Side-chain changes in a nanobody designed against ribonuclease VapC

The starting design was a nanobody set against ribonuclease VapC from Microcella, with all three complementarity-determining regions (CDRs) and part of its framework facing the target. All structures and outcomes described here were computed, and none was tested experimentally.

Target sequence: MIVVDASVLVALVSGSAEEVGRAAAALEEEPHWVVPEHTMIECVSAMRSMTLRGAMRTGRLADDVQQLVDLHLDVWPTEPLLGRVIALMQNVSAFDAAYLALAEELSAPFVTLDRRLASVPGIRCTVRVPGADDLSPSPRR

Starting nanobody: QVQLQESGGGLVQAGGSLRLSCAASGSLSSFIFMGWYRQAPGKQREFVAISHGDDTHYAGSVKGRFTISRDNAKNTVYLQMNSLEPEDTAVYYCNVAYGRTFYWGQGTQVTVSA

Predicted complex (target, then binder):
């Protein structure tokens, strides 16, 4: 299983073909995607922002949200994680801390497009960041 | 469950053209993306082309020579390969994303002779 950041899901569903390729490369080896409770709304908020700045056609929004719903993500409760979220919040937002805390709880890798999350002090999980030129979802050892 | 069948590979002289086909067992509109990848002997599988919505992206080595397209009525994805070079020799794989699963075809061999 992997914990998946909203930025990766939005790139997969609503991104340019290049962004989709990067997201796919990060996700291809593991079909069990886990997220904290807030992730769906975070994705919808990000998609709305994309339409407002012209990065995405407004006419796609409902269809892309439906594609996100059809992923049937494994959603985990955040309440048991709040103690760890508070401990991490000094260096990251509470939203980012929820992803990190969930990945720690599950002993699972965390996949994100934000390279800064790989260097958060005191994290206890592996952070995977897709590279700018890593568009190969081929099997890697 | 999605099944993919590639075809259209073969032997071609340098400077020639081939069109690869990938027949899918589902509606193309239900896929998040569709793409083509290739693997040369002794090398890692590498990206060739991807189609996502109305957008396309190509590897730098094939840009301007290869074109990805689709025919929704036939549930078929194509890769038109022009100006082929010996370094394009590889097994070419069709790939799609449906839900949380990435499906691969069995591959079709393309061989470009000098």
């Amino acid at each position: 299983m992997i914990v998946v950041d909203a930025s990766v899901l939005v790139a997969l569903v609503s991104g340019s073909a290049e962004e989709v390729g990067r997201a796919a490369a990060a996700l291809e080896e593991e079909p069990h995607w886990v997220v904290p409770e807030h992730t769906m709304i975070e994705c919808v908020s990000a998609m709305r922002s994309m339409t407002l700045r012209g990065a995405m056609r407004t006419g796609r929004l409902a269809d892309d949200v439906q594609q996100l719903v059809d992923l049937h993500l494994d959603v985990w409760p955040t309440e048991p994680l709040l103690g760890r979220v508070i401990a991490l919040m000094q260096n990251v937002s509470a939203f980012d801390a929820a992803y990190l805390a969930l990945a720690e709880e599950l002993s699972a890798p965390f996949v994100t497009l934000d390279r800064r999350l790989a260097s958060v002090p005191g994290i206890r999980c592996t952070v995977r960041v897709p590279g700018a030129d890593d568009l190969s979802p081929s099997p890697r050892r | 469950q999605v099944q993919l069948q590639e075809s259209g590979g073969g032997l071609v002289q340098a400077g020639g053209s081939l069109r690869l086909s990938c027949a899918a067992s589902g509606s193309l509109s239900s896929f998040i993306f569709m793409g083509w990848y290739r693997q040369a002997p002794g090398k890692q599988r590498e990206f060739v082309a991807i189609s996502h919505g109305d957008d396309t992206h190509y590897a730098g080595s094939v840009k301007g020579r290869f074109t990805i397209s689709r025919d929704n009525a036939k549930n078929t994805v194509y890769l038109q390969m022009n100006s082929l070079e010996p370094e394009d020799t590889a097994v070419y794989y069709c790939n799609v994303a449906y839900g949380r699963t990435f499906y691969w075809g069995q591959g079709t061999q393309v061989t470009v002779s000098a």

Residues were numbered sequentially along each chain, without an antibody numbering scheme. CDR1 rested on target Leu12, Val20 and Ala24, while CDR2 hydrogen-bonded to the target backbone at Val13, Gly15 and Ala17. CDR3 reached target Trp33 and Leu71, and the framework lay against the target loop from Leu135 to Pro137. Each variant was compared with the parent sequence, meaning the best design up to that point.

Variant 1 changed binder glycine 53 to tyrosine, at a CDR2 position with no stable target contact. With this change present, the predicted hold on the target tightened greatly. The tyrosine lay against target Arg60 and hydrogen-bonded to Asp64, suggesting that its ring and hydroxyl engaged a charged patch beyond glycine's reach. The change was kept.

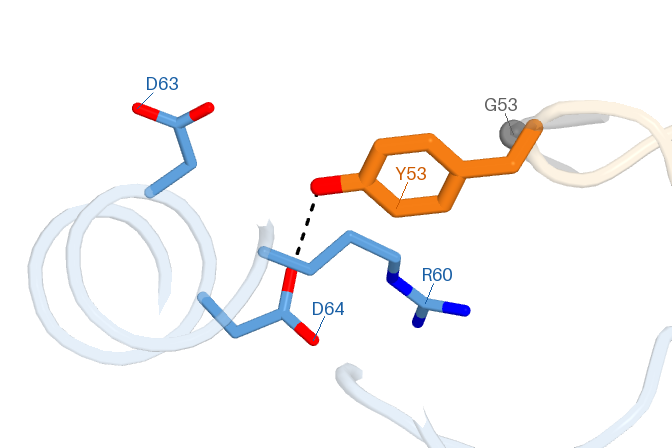
Glycine 53 to tyrosine near target Arg60 and Asp64, with the old residue gray, the new one orange and target residues blue. Each close-up shows one of several predicted models, with close polar atoms joined by dashes; the text goes by what most predictions agree on, which may be fewer bonds.

Variant 2 changed CDR2 histidine 52 to lysine and histidine 57 to alanine. His52 had hydrogen-bonded to the backbone of target Val13 and Gly15, and His57 had touched Ala17 and Glu18. The pair made the nanobody bind worse in the prediction. Lys52 merely touched Val13, and Ala57 reached only Ala17, so lost hydrogen bonds or lost packing could have been responsible.

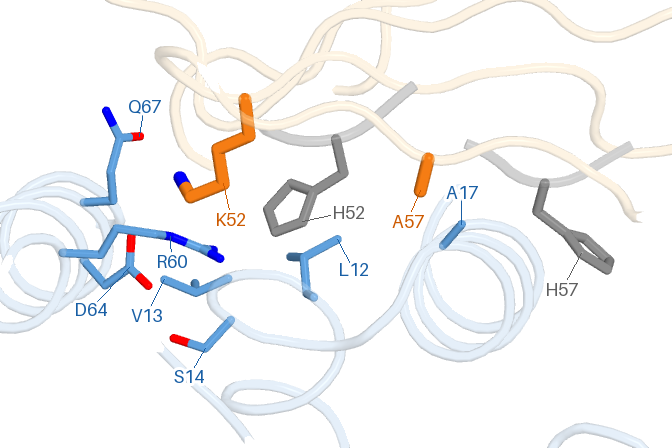
Histidine 52 to lysine and histidine 57 to alanine, near target Val13 and Ala17.

Variant 3 changed binder tyrosine 53 to lysine, beside target Arg60 and Asp64, and CDR3 arginine 100 to phenylalanine. Arg100 had leaned on target Trp33 and Leu71 and hydrogen-bonded to the backbone of Pro31 and Leu71. This was a weaker predicted binder than the parent sequence. Lys53 formed a salt bridge with Asp64 but sat near the positive Arg60, while Phe100 packed without the backbone bonds. Either drawback may have mattered.

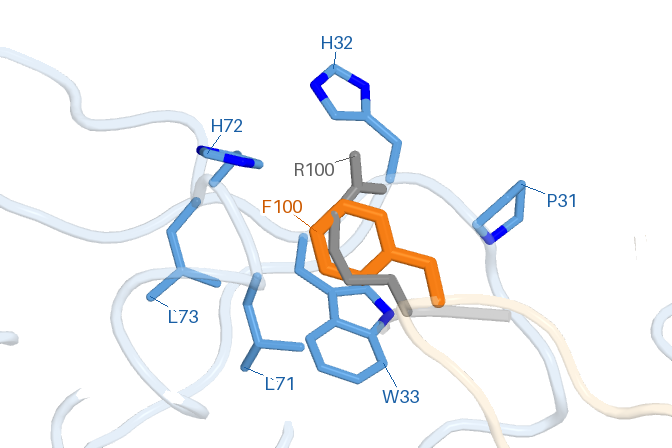
Arginine 100 to phenylalanine, near target Pro31, Trp33 and Leu71.

Variant 4 changed binder histidine 52 to lysine and tyrosine 53 to glycine, at residues bonded to the target backbone and Asp64, respectively. Computed affinity stood below that of the parent sequence. Lys52 kept the bond to target Val13, lost that to Gly15 and approached the like-charged Arg60, while Gly53 made no lasting contact. Both changes plausibly contributed.

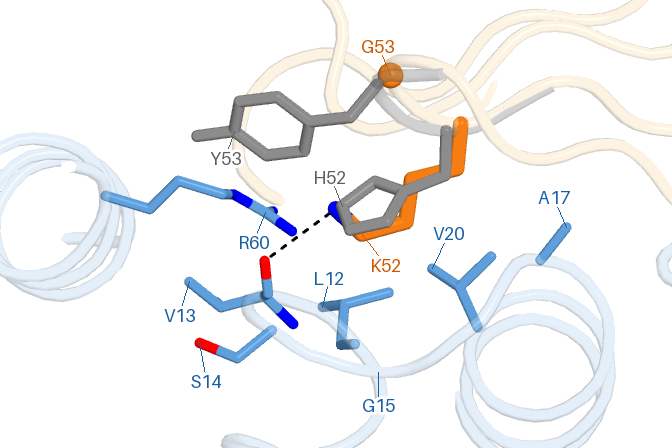
Histidine 52 to lysine and tyrosine 53 to glycine, near target Val13, Gly15 and Arg60.

Variant 5 changed the binder's backbone-bonding histidine 52 to glutamate, and threonine 56, which had grazed target Ala17, to tyrosine. Predicted affinity worsened sharply. The nanobody could not be placed reliably, leaving no contacts to explain the result.

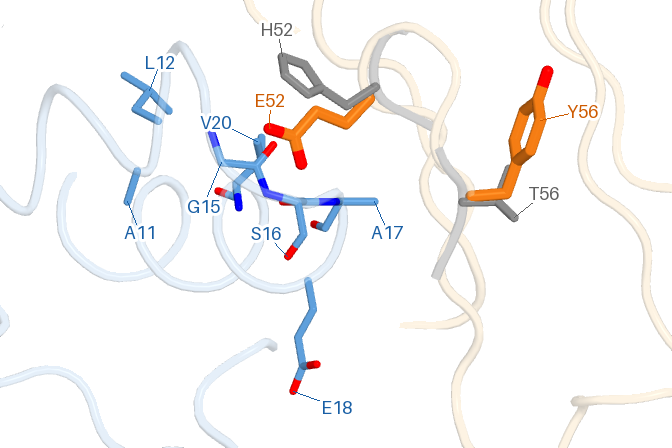
Histidine 52 to glutamate and threonine 56 to tyrosine, overlaid on the earlier pose near target Gly15 and Ala17.

Variant 6 changed CDR1 methionine 34 to threonine and CDR3 alanine 97 to methionine. Neither original residue had consistently touched the target. With both changes present, the modelled hold tightened. Met97 settled against target Leu12 and Trp33, a hydrophobic surface suited to its flexible, nonpolar side chain, while Thr34 stayed out of contact. Elsewhere, binder Ser30 gained a backbone hydrogen bond to target Gln67. Met97 seemed the likelier cause but was not tested alone, and both changes were carried forward.

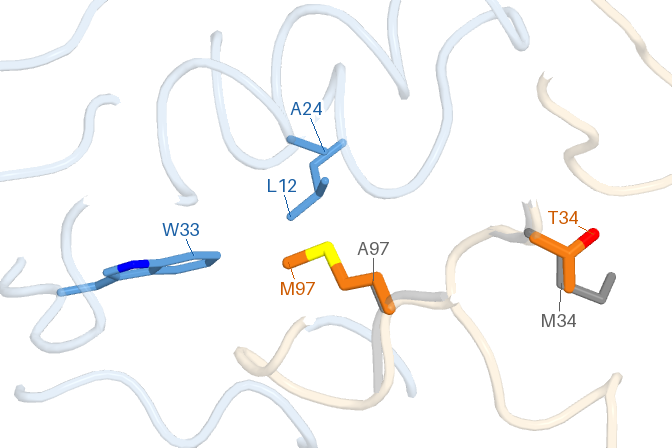
Alanine 97 to methionine and methionine 34 to threonine, with target Leu12, Ala24 and Trp33.

Variant 7 changed CDR1 phenylalanine 33 to glycine, where the ring had covered target Val20 and Ala24. The nanobody was predicted to bind about as well as before. Gly33 only brushed Val20, and binder His52 lost its bond to target Gly15, so the contacts did not explain this tolerance. The parent sequence was retained.

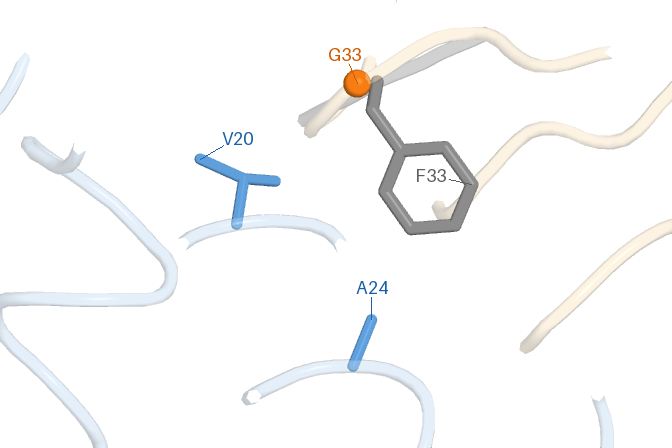
Phenylalanine 33 to glycine, near target Val20 and Ala24.

Variant 8 changed CDR2 isoleucine 50, which had rested on target Ala17, to phenylalanine. This was a far weaker predicted binder than the parent sequence. The ring met target Gly21 instead, suggesting that a large, rigid side chain fitted poorly against this helix.

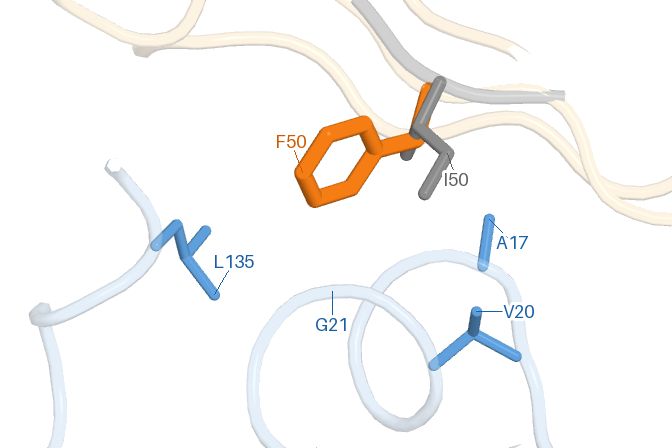
Isoleucine 50 to phenylalanine, near target Ala17 and Gly21.

Variant 9 changed CDR1 isoleucine 32, which had touched target Leu12, to tryptophan. Expected affinity stood far below that of the parent sequence. Trp32 reached target Val13, Gln67 and Leu71 but left Leu12. Its wider contact probably could not replace the closer fit of isoleucine.

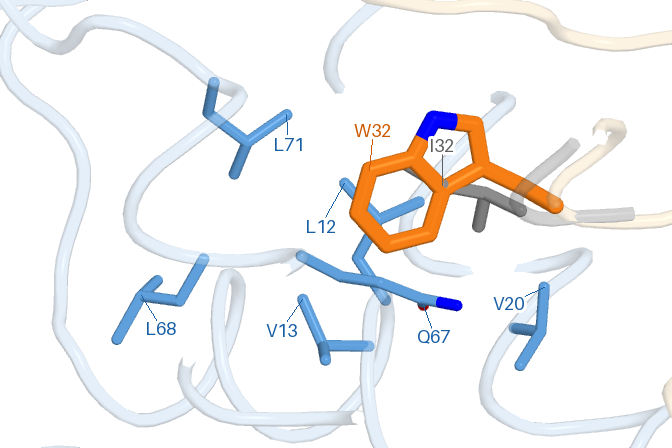
Isoleucine 32 to tryptophan, near target Leu12, Val13, Gln67 and Leu71.

Variant 10 changed CDR2 histidine 52 to glutamate and aspartate 55 to tyrosine. Both had hydrogen-bonded to the target backbone, Asp55 at Ala17. Predicted affinity worsened greatly. No dependable pose emerged, so disruption of those bonds remained only a possible cause.

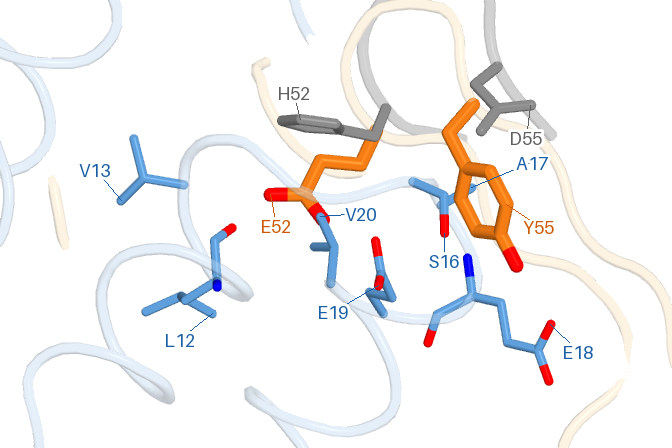
Histidine 52 to glutamate and aspartate 55 to tyrosine, overlaid on the earlier pose near target Val13 and Ala17.

Variant 11 changed binder phenylalanine 31 to threonine and aspartate 55 to phenylalanine. Phe31, in CDR1, had skimmed target Gln67, and Asp55 had bonded to Ala17. With these changes present, the computed hold loosened greatly. The placement was uncertain, but phenylalanine could not have supplied aspartate's hydrogen bond, which may have contributed.

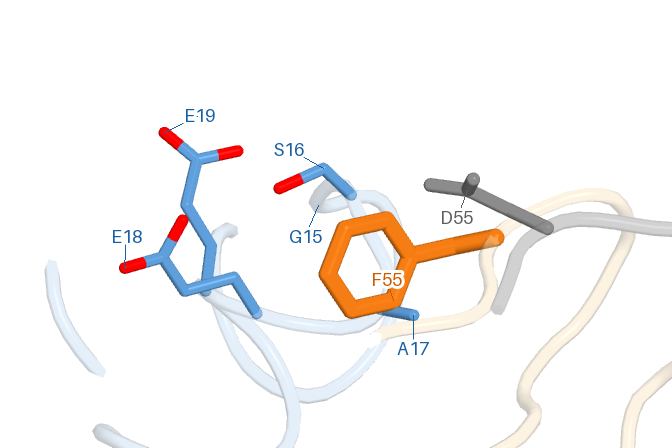
Aspartate 55 to phenylalanine, overlaid on the earlier pose near target Ser16, Ala17 and Glu18.

Variant 12 changed binder phenylalanine 33 to lysine and methionine 97 to serine. Between them, the old residues had covered target Val20, Ala24, Leu12 and Trp33. The pair made the nanobody bind far worse in the prediction. Its position was unresolved, though charged and polar side chains would presumably suit this hydrophobic surface poorly.

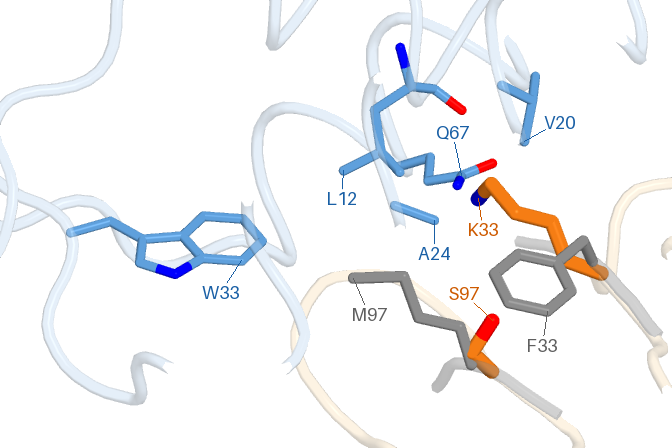
Phenylalanine 33 to lysine and methionine 97 to serine, with target Leu12, Val20, Ala24 and Trp33.

Variant 13 changed binder arginine 100, which had bonded to the backbone of target Pro31 and Leu71, to tryptophan. This was a much weaker predicted binder than the parent sequence. Trp100 touched target Pro31 and Trp33 but, like Phe100 earlier, made neither bond. The site appeared to favor arginine's ability to donate hydrogen bonds to backbone carbonyls.

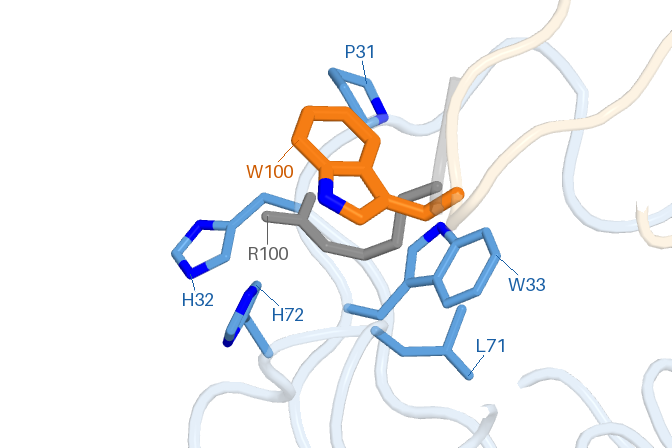
Arginine 100 to tryptophan, near target Pro31, Trp33 and Leu71.

Variant 14 changed binder phenylalanine 33 to tyrosine and histidine 52 to phenylalanine. Phe33 had covered target Val20 and Ala24, and His52 had bonded to Val13 and Gly15. Modelled affinity stood far below that of the parent sequence. No reliable pose was found, but the loss of histidine's hydrogen-bonding nitrogens was a plausible cause.

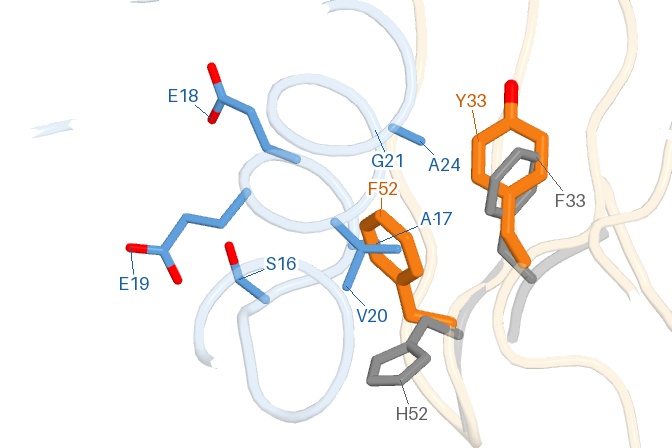
Histidine 52 to phenylalanine and phenylalanine 33 to tyrosine, overlaid on the earlier pose near target Ala17, Val20 and Ala24.

Variant 15 changed binder phenylalanine 33 to tyrosine, over target Val20 and Ala24, and tyrosine 53 to serine, where the old residue had engaged Arg60 and Asp64. Predicted affinity improved, and both changes were kept. Tyr33 preserved the packing, Ser53 only grazed Arg60, and binder Trp104 gained a hydrogen bond to target Glu29. Binder Phe102 exchanged target Glu28 for Leu27 and Glu29. This adjustment may have outweighed the lost Tyr53 contacts, although neither change could be credited alone. The Ser30 bond also disappeared, suggesting that it was dispensable.

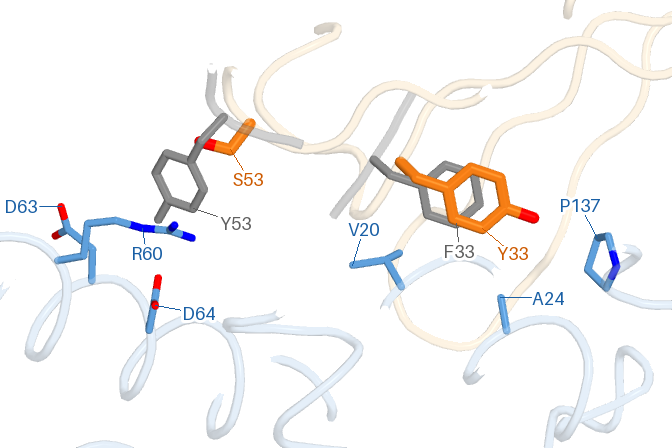
Phenylalanine 33 to tyrosine and tyrosine 53 to serine, near target Val20, Ala24, Arg60 and Asp64.

Variant 15 was the best design overall, differing from the start by Tyr33, Thr34, Ser53 and Met97. Its interface was modelled with confidence, and it was predicted to bind far better than the starting design.

Final nanobody: QVQLQESGGGLVQAGGSLRLSCAASGSLSSFIYTGWYRQAPGKQREFVAISHSDDTHYAGSVKGRFTISRDNAKNTVYLQMNSLEPEDTAVYYCNVMYGRTFYWGQGTQVTVSA

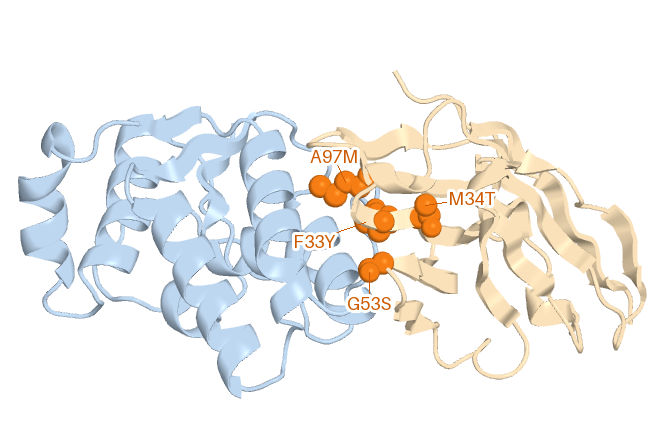
The final complex, with the target pale blue, the binder pale orange and side chains differing from the start as orange spheres.

Overall, the predictions favored binder side chains that hydrogen-bonded to the target backbone: Arg100, His52 and Asp55, although the latter two were only changed alongside other residues. They also favored aliphatic packing, with binder Ile32 on target Leu12, Ile50 on Ala17 and probably Met97 across Leu12 and Trp33. Binder position 33 accepted an aromatic ring or glycine. At position 53, tyrosine was much preferred to glycine, yet serine served well alongside Tyr33. The predictions argued against bulky aromatics at positions 32, 50 and 100 and, less directly, against replacing His52 or Asp55 or putting charge on the target's hydrophobic patch.